# Changing an antibody Fv against a putative pterin-4-alpha-carbinolamine dehydratase

The target is a putative pterin-4-alpha-carbinolamine dehydratase from Alkaliphilus metalliredigens.

Target sequence: MNNLAEKKCIPCSLGTPPLSSDEIKRYISQLHEEWKVINDHHLEREFKFKNFKEALSYTNVIGQLAEKEGHHPDMLLSWGKVKITLFTHKIDGLSESDFVFAAKVDKQQSE

Starting heavy (HC) and light (LC) variable domains, each numbered sequentially: VH: EVQLVESGGGLVQPGGSLKLSCAASGFTSNDYTVNWVRQAPGKGLEWVARIRSKSYLYDTYYADSVKDRFTISRDDSKNTAYLQMNNLKTEDTAVYYCARRDYSSPEYKDYWGQGTLVTVSS VL: QTVVTQEPSLTVSPGGTVTLTCGSSTGALKPYSSVNWVQQKPGQAPRGLIGSVHMRYSGTPARFSGSLLGGKAALTLSGVQPEDEAEYYCLLELLPSEVFGGGTKLTVL

Every structure and binding outcome here comes from computation, and none has been measured.

## Variant 1

The LC changes are S to Q at position 34 and H to F at position 54. The serine hydrogen-bonds to target Q109, and the histidine rests against target F49 and K50. Against the starting design, our baseline, this pair is predicted to lose on binding.

The glutamine bonds to target H32 and E34 instead of Q109, while the phenylalanine keeps the histidine's neighbours. Either change could be responsible.

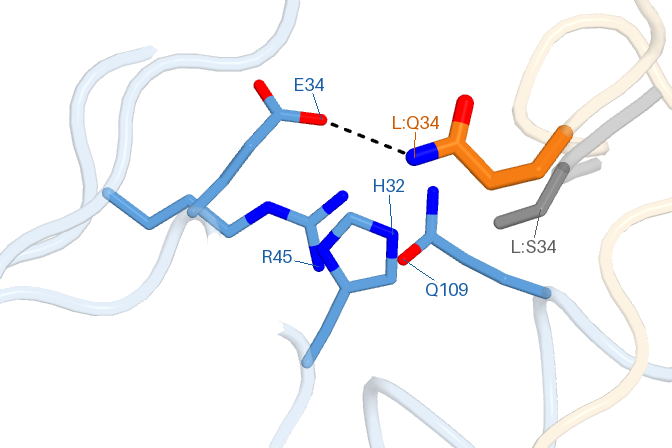
S to Q at LC position 34, with the old side chain gray, the new one orange, and target H32, E34, R45 and Q109 blue. The close-ups each come from a single predicted structure, whose polar contacts are dashed; the description keeps to bonds found in a majority of the models.

## Variant 2

The LC takes T to N at position 26 and Y to L at position 32. The threonine grazes target S110 and E111. The tyrosine lies against target F49, Y58, V61 and Q108, and its backbone bonds to Q109. Predicted engagement falls far below the baseline.

No reliable bound structure emerges. The tyrosine's broader contacts make its loss the likelier cause.

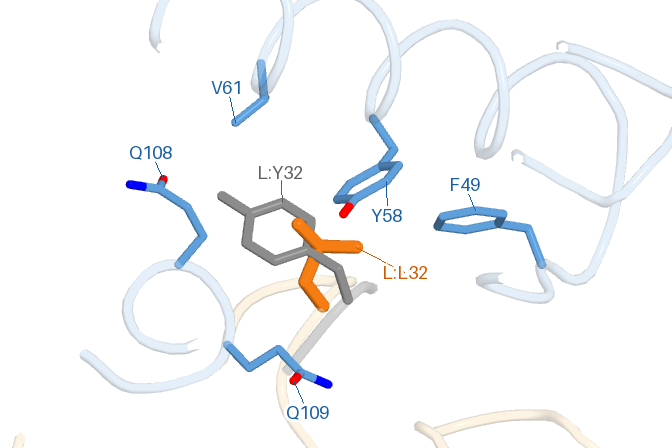
Y to L at LC position 32, with target F49, Y58 and V61.

## Variant 3

Here S to Q at HC position 55 accompanies S to Q at LC position 34. The HC serine brushes target K25, and the LC serine bonds to target Q109. The result is modelled as a looser binder than the baseline.

HC Q55 remains peripheral, and LC Q34 bonds to target H32 and Q109, while LC H54 leaves target K50. These contacts offer no clear explanation.

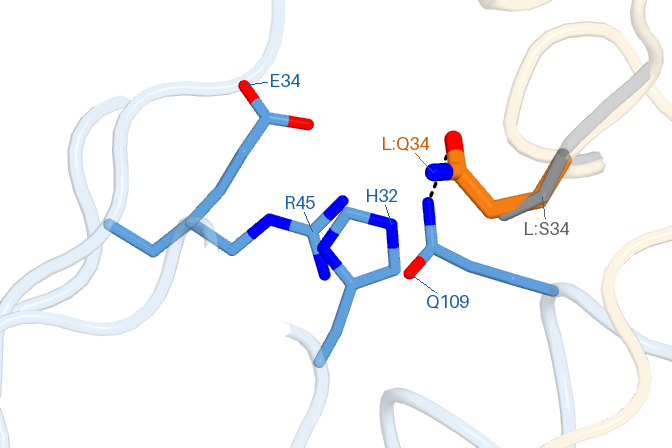
S to Q at LC position 34, with target H32, E34 and Q109.

## Variant 4

The changes are Y to N at HC position 108, which skims target E34, and L to Y at LC position 94, which touches target S110. Their predicted effect on binding is about neutral, and the baseline stays.

HC N108 makes no lasting contact, and LC Y94 still meets target S110, suggesting some tolerance at both positions.

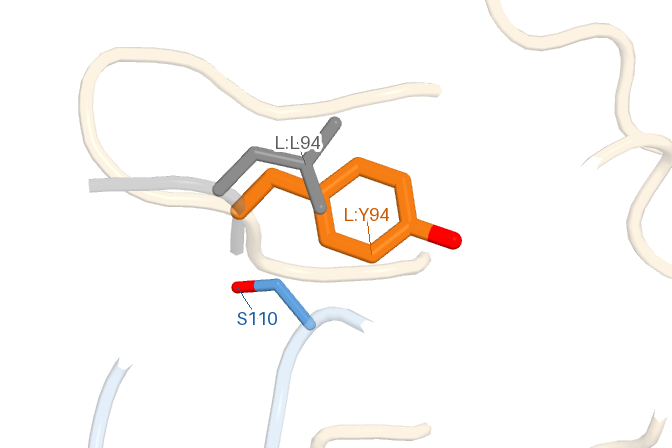
L to Y at LC position 94, with target S110.

## Variant 5

This variant combines R to K at HC position 52 with H to F at LC position 54. The arginine bonds to the backbone of target S29 and L31, and the histidine touches target F49 and K50. With both changes introduced, binding is expected to weaken.

The lysine preserves those backbone bonds, whereas the phenylalanine loses target F49. That casts suspicion on the LC change without isolating it.

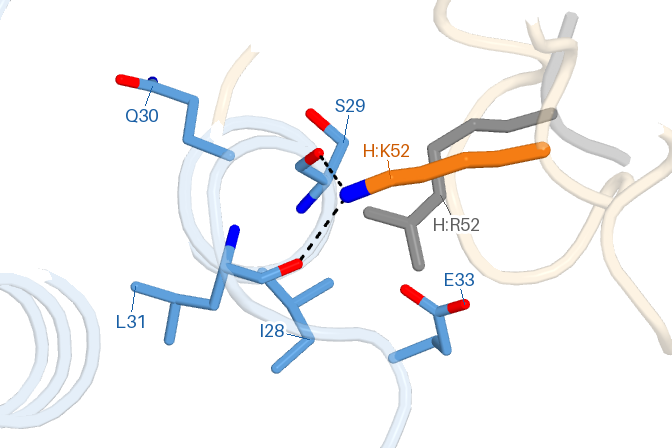
R to K at HC position 52, with target S29, L31 and E33.

## Variant 6

The LC receives Y to K at position 32, which sits against target F49, Y58, V61 and Q108, and L to T at position 94, beside target S110. The variant behaves in prediction as a severely compromised binder.

Its placement is too uncertain to read contacts from. A charged lysine plausibly suits the tyrosine's largely hydrophobic patch poorly, though the threonine may contribute.

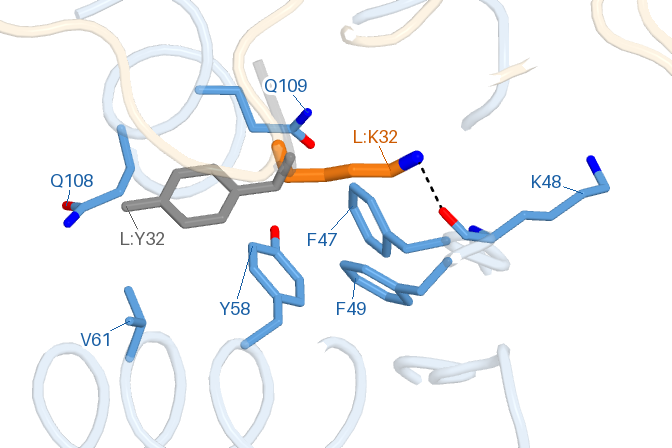
Y to K at LC position 32, with target F49, Y58 and V61.

## Variant 7

Now H to F at LC position 54, next to target F49 and K50, is made alone. Against the baseline, it is predicted to lose on binding.

The phenylalanine retains only target K50, and LC S34 loses its backbone bond to target Q109. The smaller, polar histidine ring seems to fit better, and this change could account for the losses in variants 1 and 5.

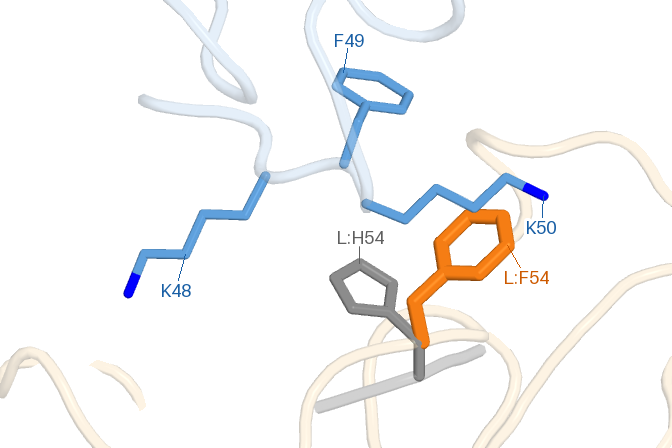
H to F at LC position 54, with target K48, F49 and K50.

## Variant 8

The change is Y to W at LC position 32, where tyrosine contacts target F49, Y58, V61, Q108 and Q109. Computed engagement is comparable to the baseline, which keeps its tyrosine.

Tryptophan still covers target F49, Y58 and V61 but gives up Q108 and the bond to Q109. Aromatic cover of the hydrophobic patch therefore appears to matter most.

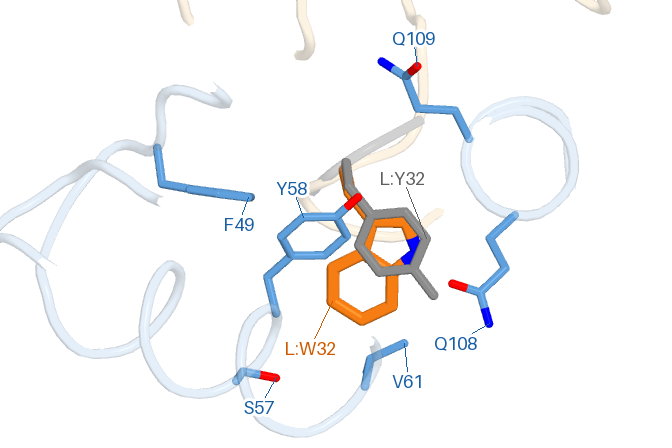
Y to W at LC position 32, with target F49, Y58 and V61.

## Variant 9

Next is L to P at LC position 95, where leucine leans on target L31, H32 and D106. The result is modelled as a slightly looser binder than the baseline.

Proline keeps target L31 and H32 but misses D106. Its shorter reach or constrained backbone may explain the small cost.

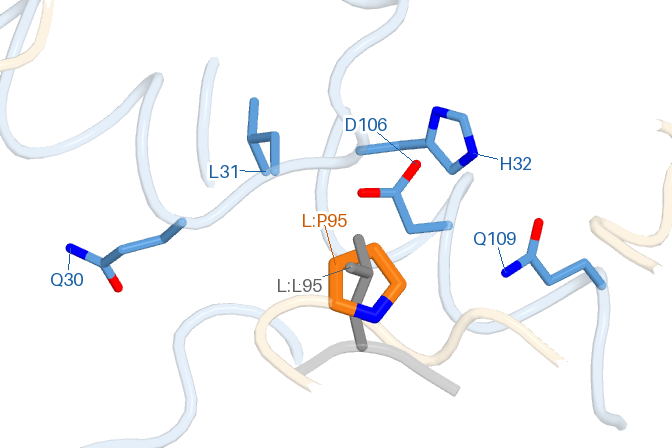
L to P at LC position 95, with target L31, H32 and D106.

## Variant 10

This variant pairs K to E at HC position 54 with S to K at LC position 34. The HC lysine has no stable target contact, and the serine bonds to target Q109. The predicted effect is favorable, and the pair becomes the new baseline.

LC K34 forms a salt bridge with target E34 and touches Q109, despite the nearby positive charge of target R45. HC E54 only grazes target K25. The bridge is the more obvious explanation, although the HC charge reversal may also help.

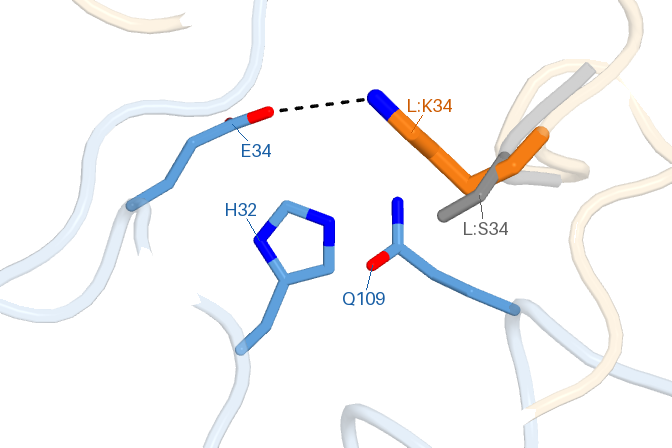
S to K at LC position 34, with target H32, E34 and Q109.

## Variant 11

The change K to Q at LC position 34 replaces the lysine that pairs with target E34. With glutamine introduced, binding is expected to weaken.

Glutamine hydrogen-bonds to target H32, E34 and Q109, but these neutral bonds apparently cannot replace the charge pair. Since HC E54 is unchanged, this comparison supports a contribution from the lysine itself.

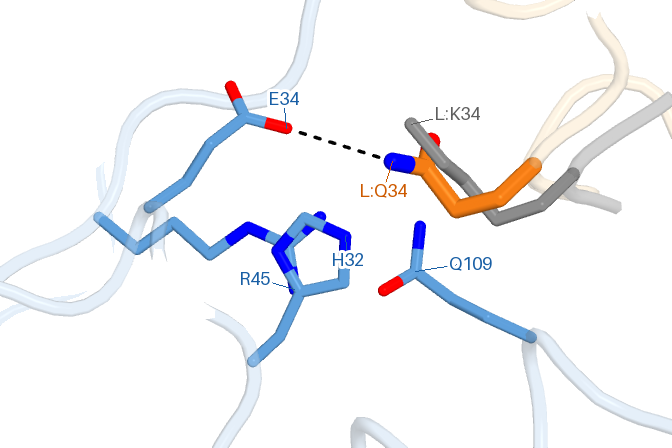
K to Q at LC position 34, with target H32, E34, R45 and Q109.

## Variant 12

Here L to Q at HC position 57 alters a residue lying along target K25, R26 and S29. The variant behaves in prediction much like the baseline and is not kept.

Glutamine touches only target S29, while HC D31 gains a salt bridge with target K36. The leucine's packing may be dispensable, or offset by gains elsewhere.

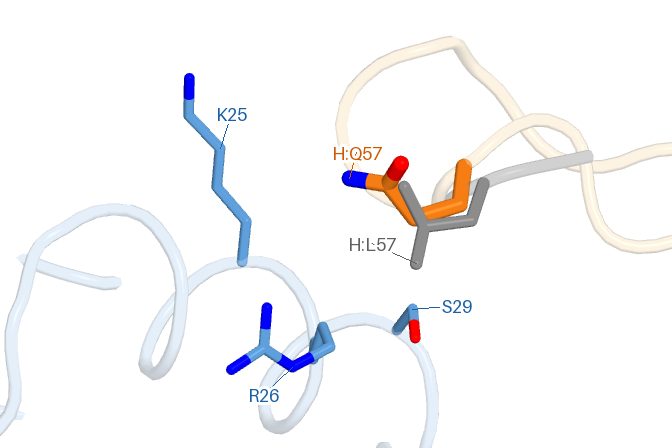
L to Q at HC position 57, with target K25, R26 and S29.

## Variant 13

Now R to K at HC position 52 is made alone. The arginine bonds to the backbone of target S29 and L31 and touches E33. Against the baseline, lysine is predicted to win on binding, and it is carried forward.

Lysine makes the same contacts, and HC Y56 gains a bond to the backbone of target W35. The slimmer side chain may let the loop settle, but that bond also appears in losing variants, so it is an incomplete explanation. Notice that the pairing in variant 5 gave no sign of this benefit.

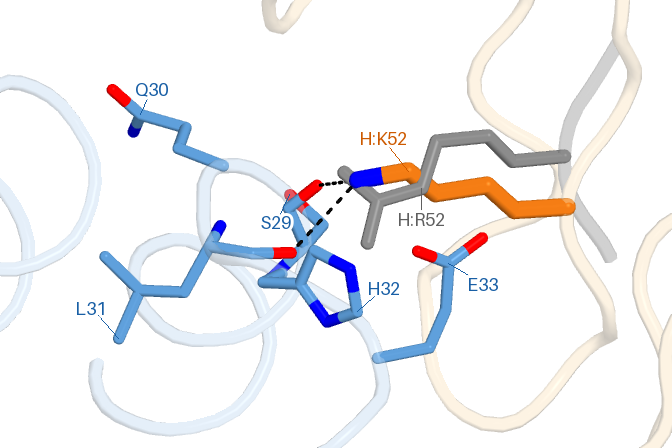
R to K at HC position 52, with target S29, L31 and E33.

## Variant 14

The change is Y to N at HC position 56. The tyrosine lies across target I28, S29 and E33 and bonds to the backbone of E33 and W35. Predicted engagement is reduced relative to the baseline.

Asparagine reaches only target S29, and HC K52 and Y103 lose packing too. It is probably too short to supply both the ring's surface and its distant hydrogen bonds.

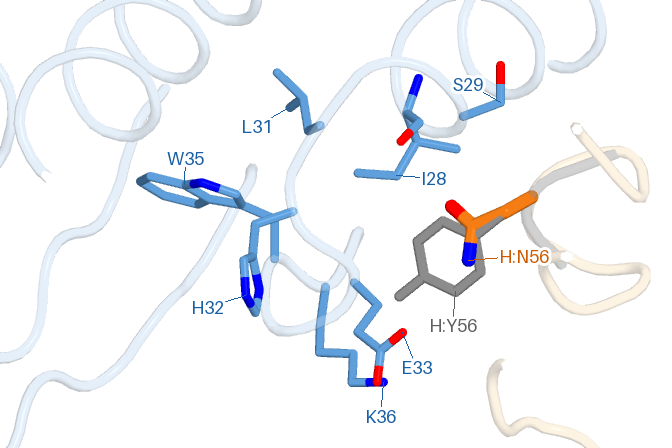
Y to N at HC position 56, with target I28, S29, E33 and W35.

## Variant 15

Next is S to H at LC position 33, where serine only brushes target Q109. The result is modelled as binding about as tightly as the baseline, so serine stays.

Histidine bonds to the backbone of target Q108 and E111 and touches Q109, but HC Y103, LC K34 and LC M55 lose some packing. The gains and losses may cancel.

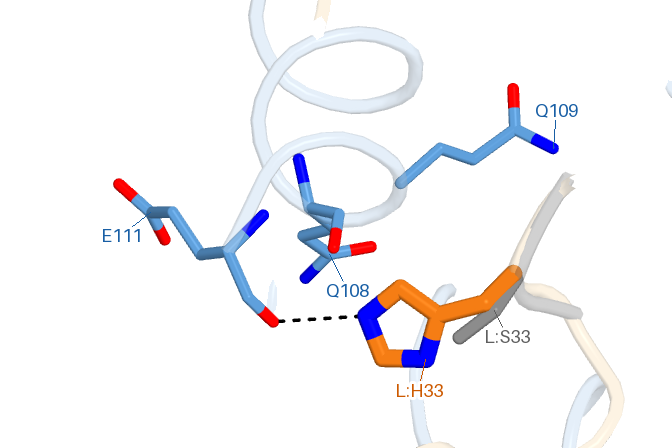
S to H at LC position 33, with target Q108, Q109 and E111.

## Variant 16

The change H to F at LC position 54 returns on the current baseline, where histidine still meets target F49 and K50. Its predicted effect is slightly unfavorable.

Phenylalanine keeps both neighbours, so losing target F49 cannot be the general explanation. LC Y32 and L95 shed some packing, which may reflect a subtle shift in fit.

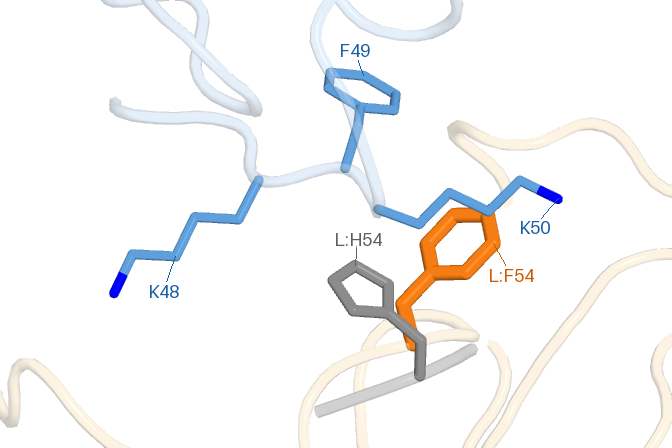
H to F at LC position 54, with target K48, F49 and K50.

## Variant 17

The HC takes S to T at position 105 and Y to D at position 108. The serine has no persistent target contact, and the tyrosine skims target E34. With both introduced, binding is expected to improve slightly, and they join the baseline.

HC T105 still makes no lasting contact, while HC D108 sits against target E34 despite their shared negative charge. The contacts do not explain the gain.

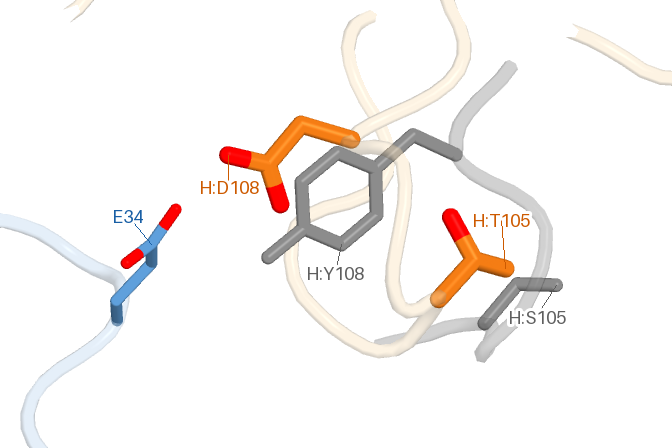
Y to D at HC position 108 and S to T at HC position 105, with target E34.

## Variant 18

The change is Y to R at HC position 103, whose ring spans target H32, E33 and E34. The variant behaves in prediction as a poorer binder than the baseline.

Arginine forms salt bridges with target E33 and E34 but leaves H32, and HC K52, Y56 and L57 lose some packing. Charged groups must shed water to pair, and these bridges may not repay that cost plus the loss of the ring.

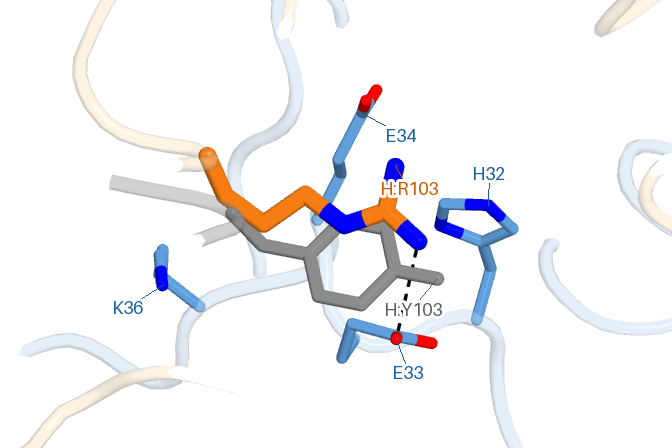
Y to R at HC position 103, with target H32, E33 and E34.

## Variant 19

Here Y to L at LC position 32 is made alone. The tyrosine touches target F49, Y58 and Q109, with a backbone bond to Q109. Against the baseline, leucine is predicted to lose heavily on binding.

Leucine meets target F47, F49 and Y58 but drops Q109, and neighbouring LC P31 loses target F49 and E54. Since tryptophan is tolerated in variant 8 without the Q109 bond, the likely requirement is a broad aromatic ring.

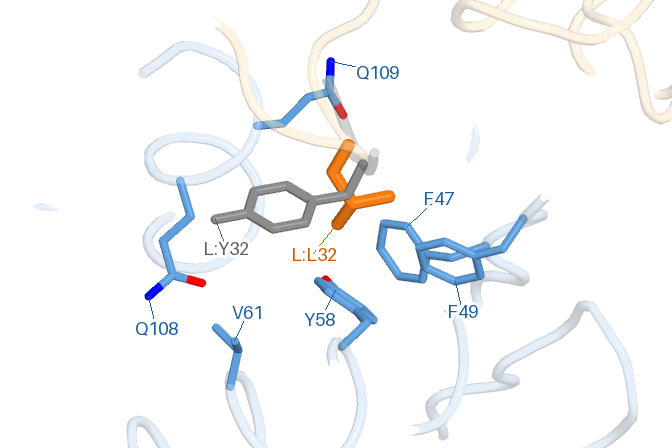
Y to L at LC position 32, with target F47, F49, Y58 and Q109.

## The best design and what this target wants

Variant 17 is the best overall, with a confidently modelled interface and far better predicted binding than the start. Its HC carries R to K at position 52, K to E at 54, S to T at 105 and Y to D at 108. Its LC carries S to K at position 34.

Final sequence: VH: EVQLVESGGGLVQPGGSLKLSCAASGFTSNDYTVNWVRQAPGKGLEWVARIKSESYLYDTYYADSVKDRFTISRDDSKNTAYLQMNNLKTEDTAVYYCARRDYSTPEDKDYWGQGTLVTVSS VL: QTVVTQEPSLTVSPGGTVTLTCGSSTGALKPYSKVNWVQQKPGQAPRGLIGSVHMRYSGTPARFSGSLLGGKAALTLSGVQPEDEAEYYCLLELLPSEVFGGGTKLTVL

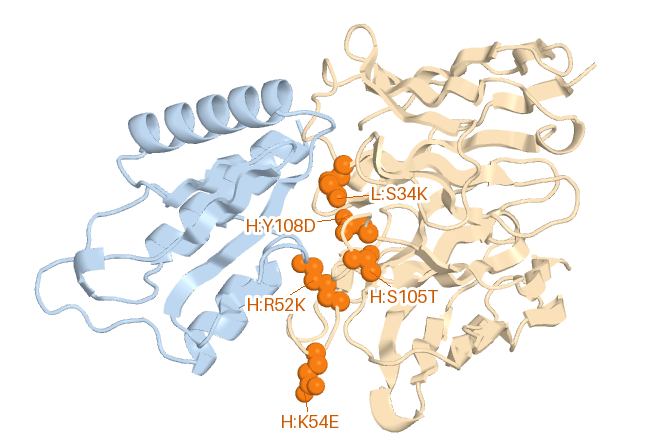
The whole final complex, with the target pale blue, the binder pale orange, and side chains that differ from the start as orange spheres.

The predictions favor, above all, a large aromatic residue at LC position 32 against target F49 and Y58. They also favor tyrosines at HC positions 56 and 103, along the target stretch from I28 to K36. Lysine is preferred at LC position 34, opposite target E34, and at HC position 52, where it bonds to the target backbone. Histidine suits LC position 54, bonding to the backbone of target K48 in the final model, and leucine has a slight edge over proline at LC position 95.

HC position 57 and LC positions 33 and 94 appear more forgiving. The predictions argue against leucine and probably lysine at LC position 32, glutamine at LC 34, phenylalanine at LC 54, and trading a well-seated tyrosine for a short polar or charged side chain, even when new salt bridges result.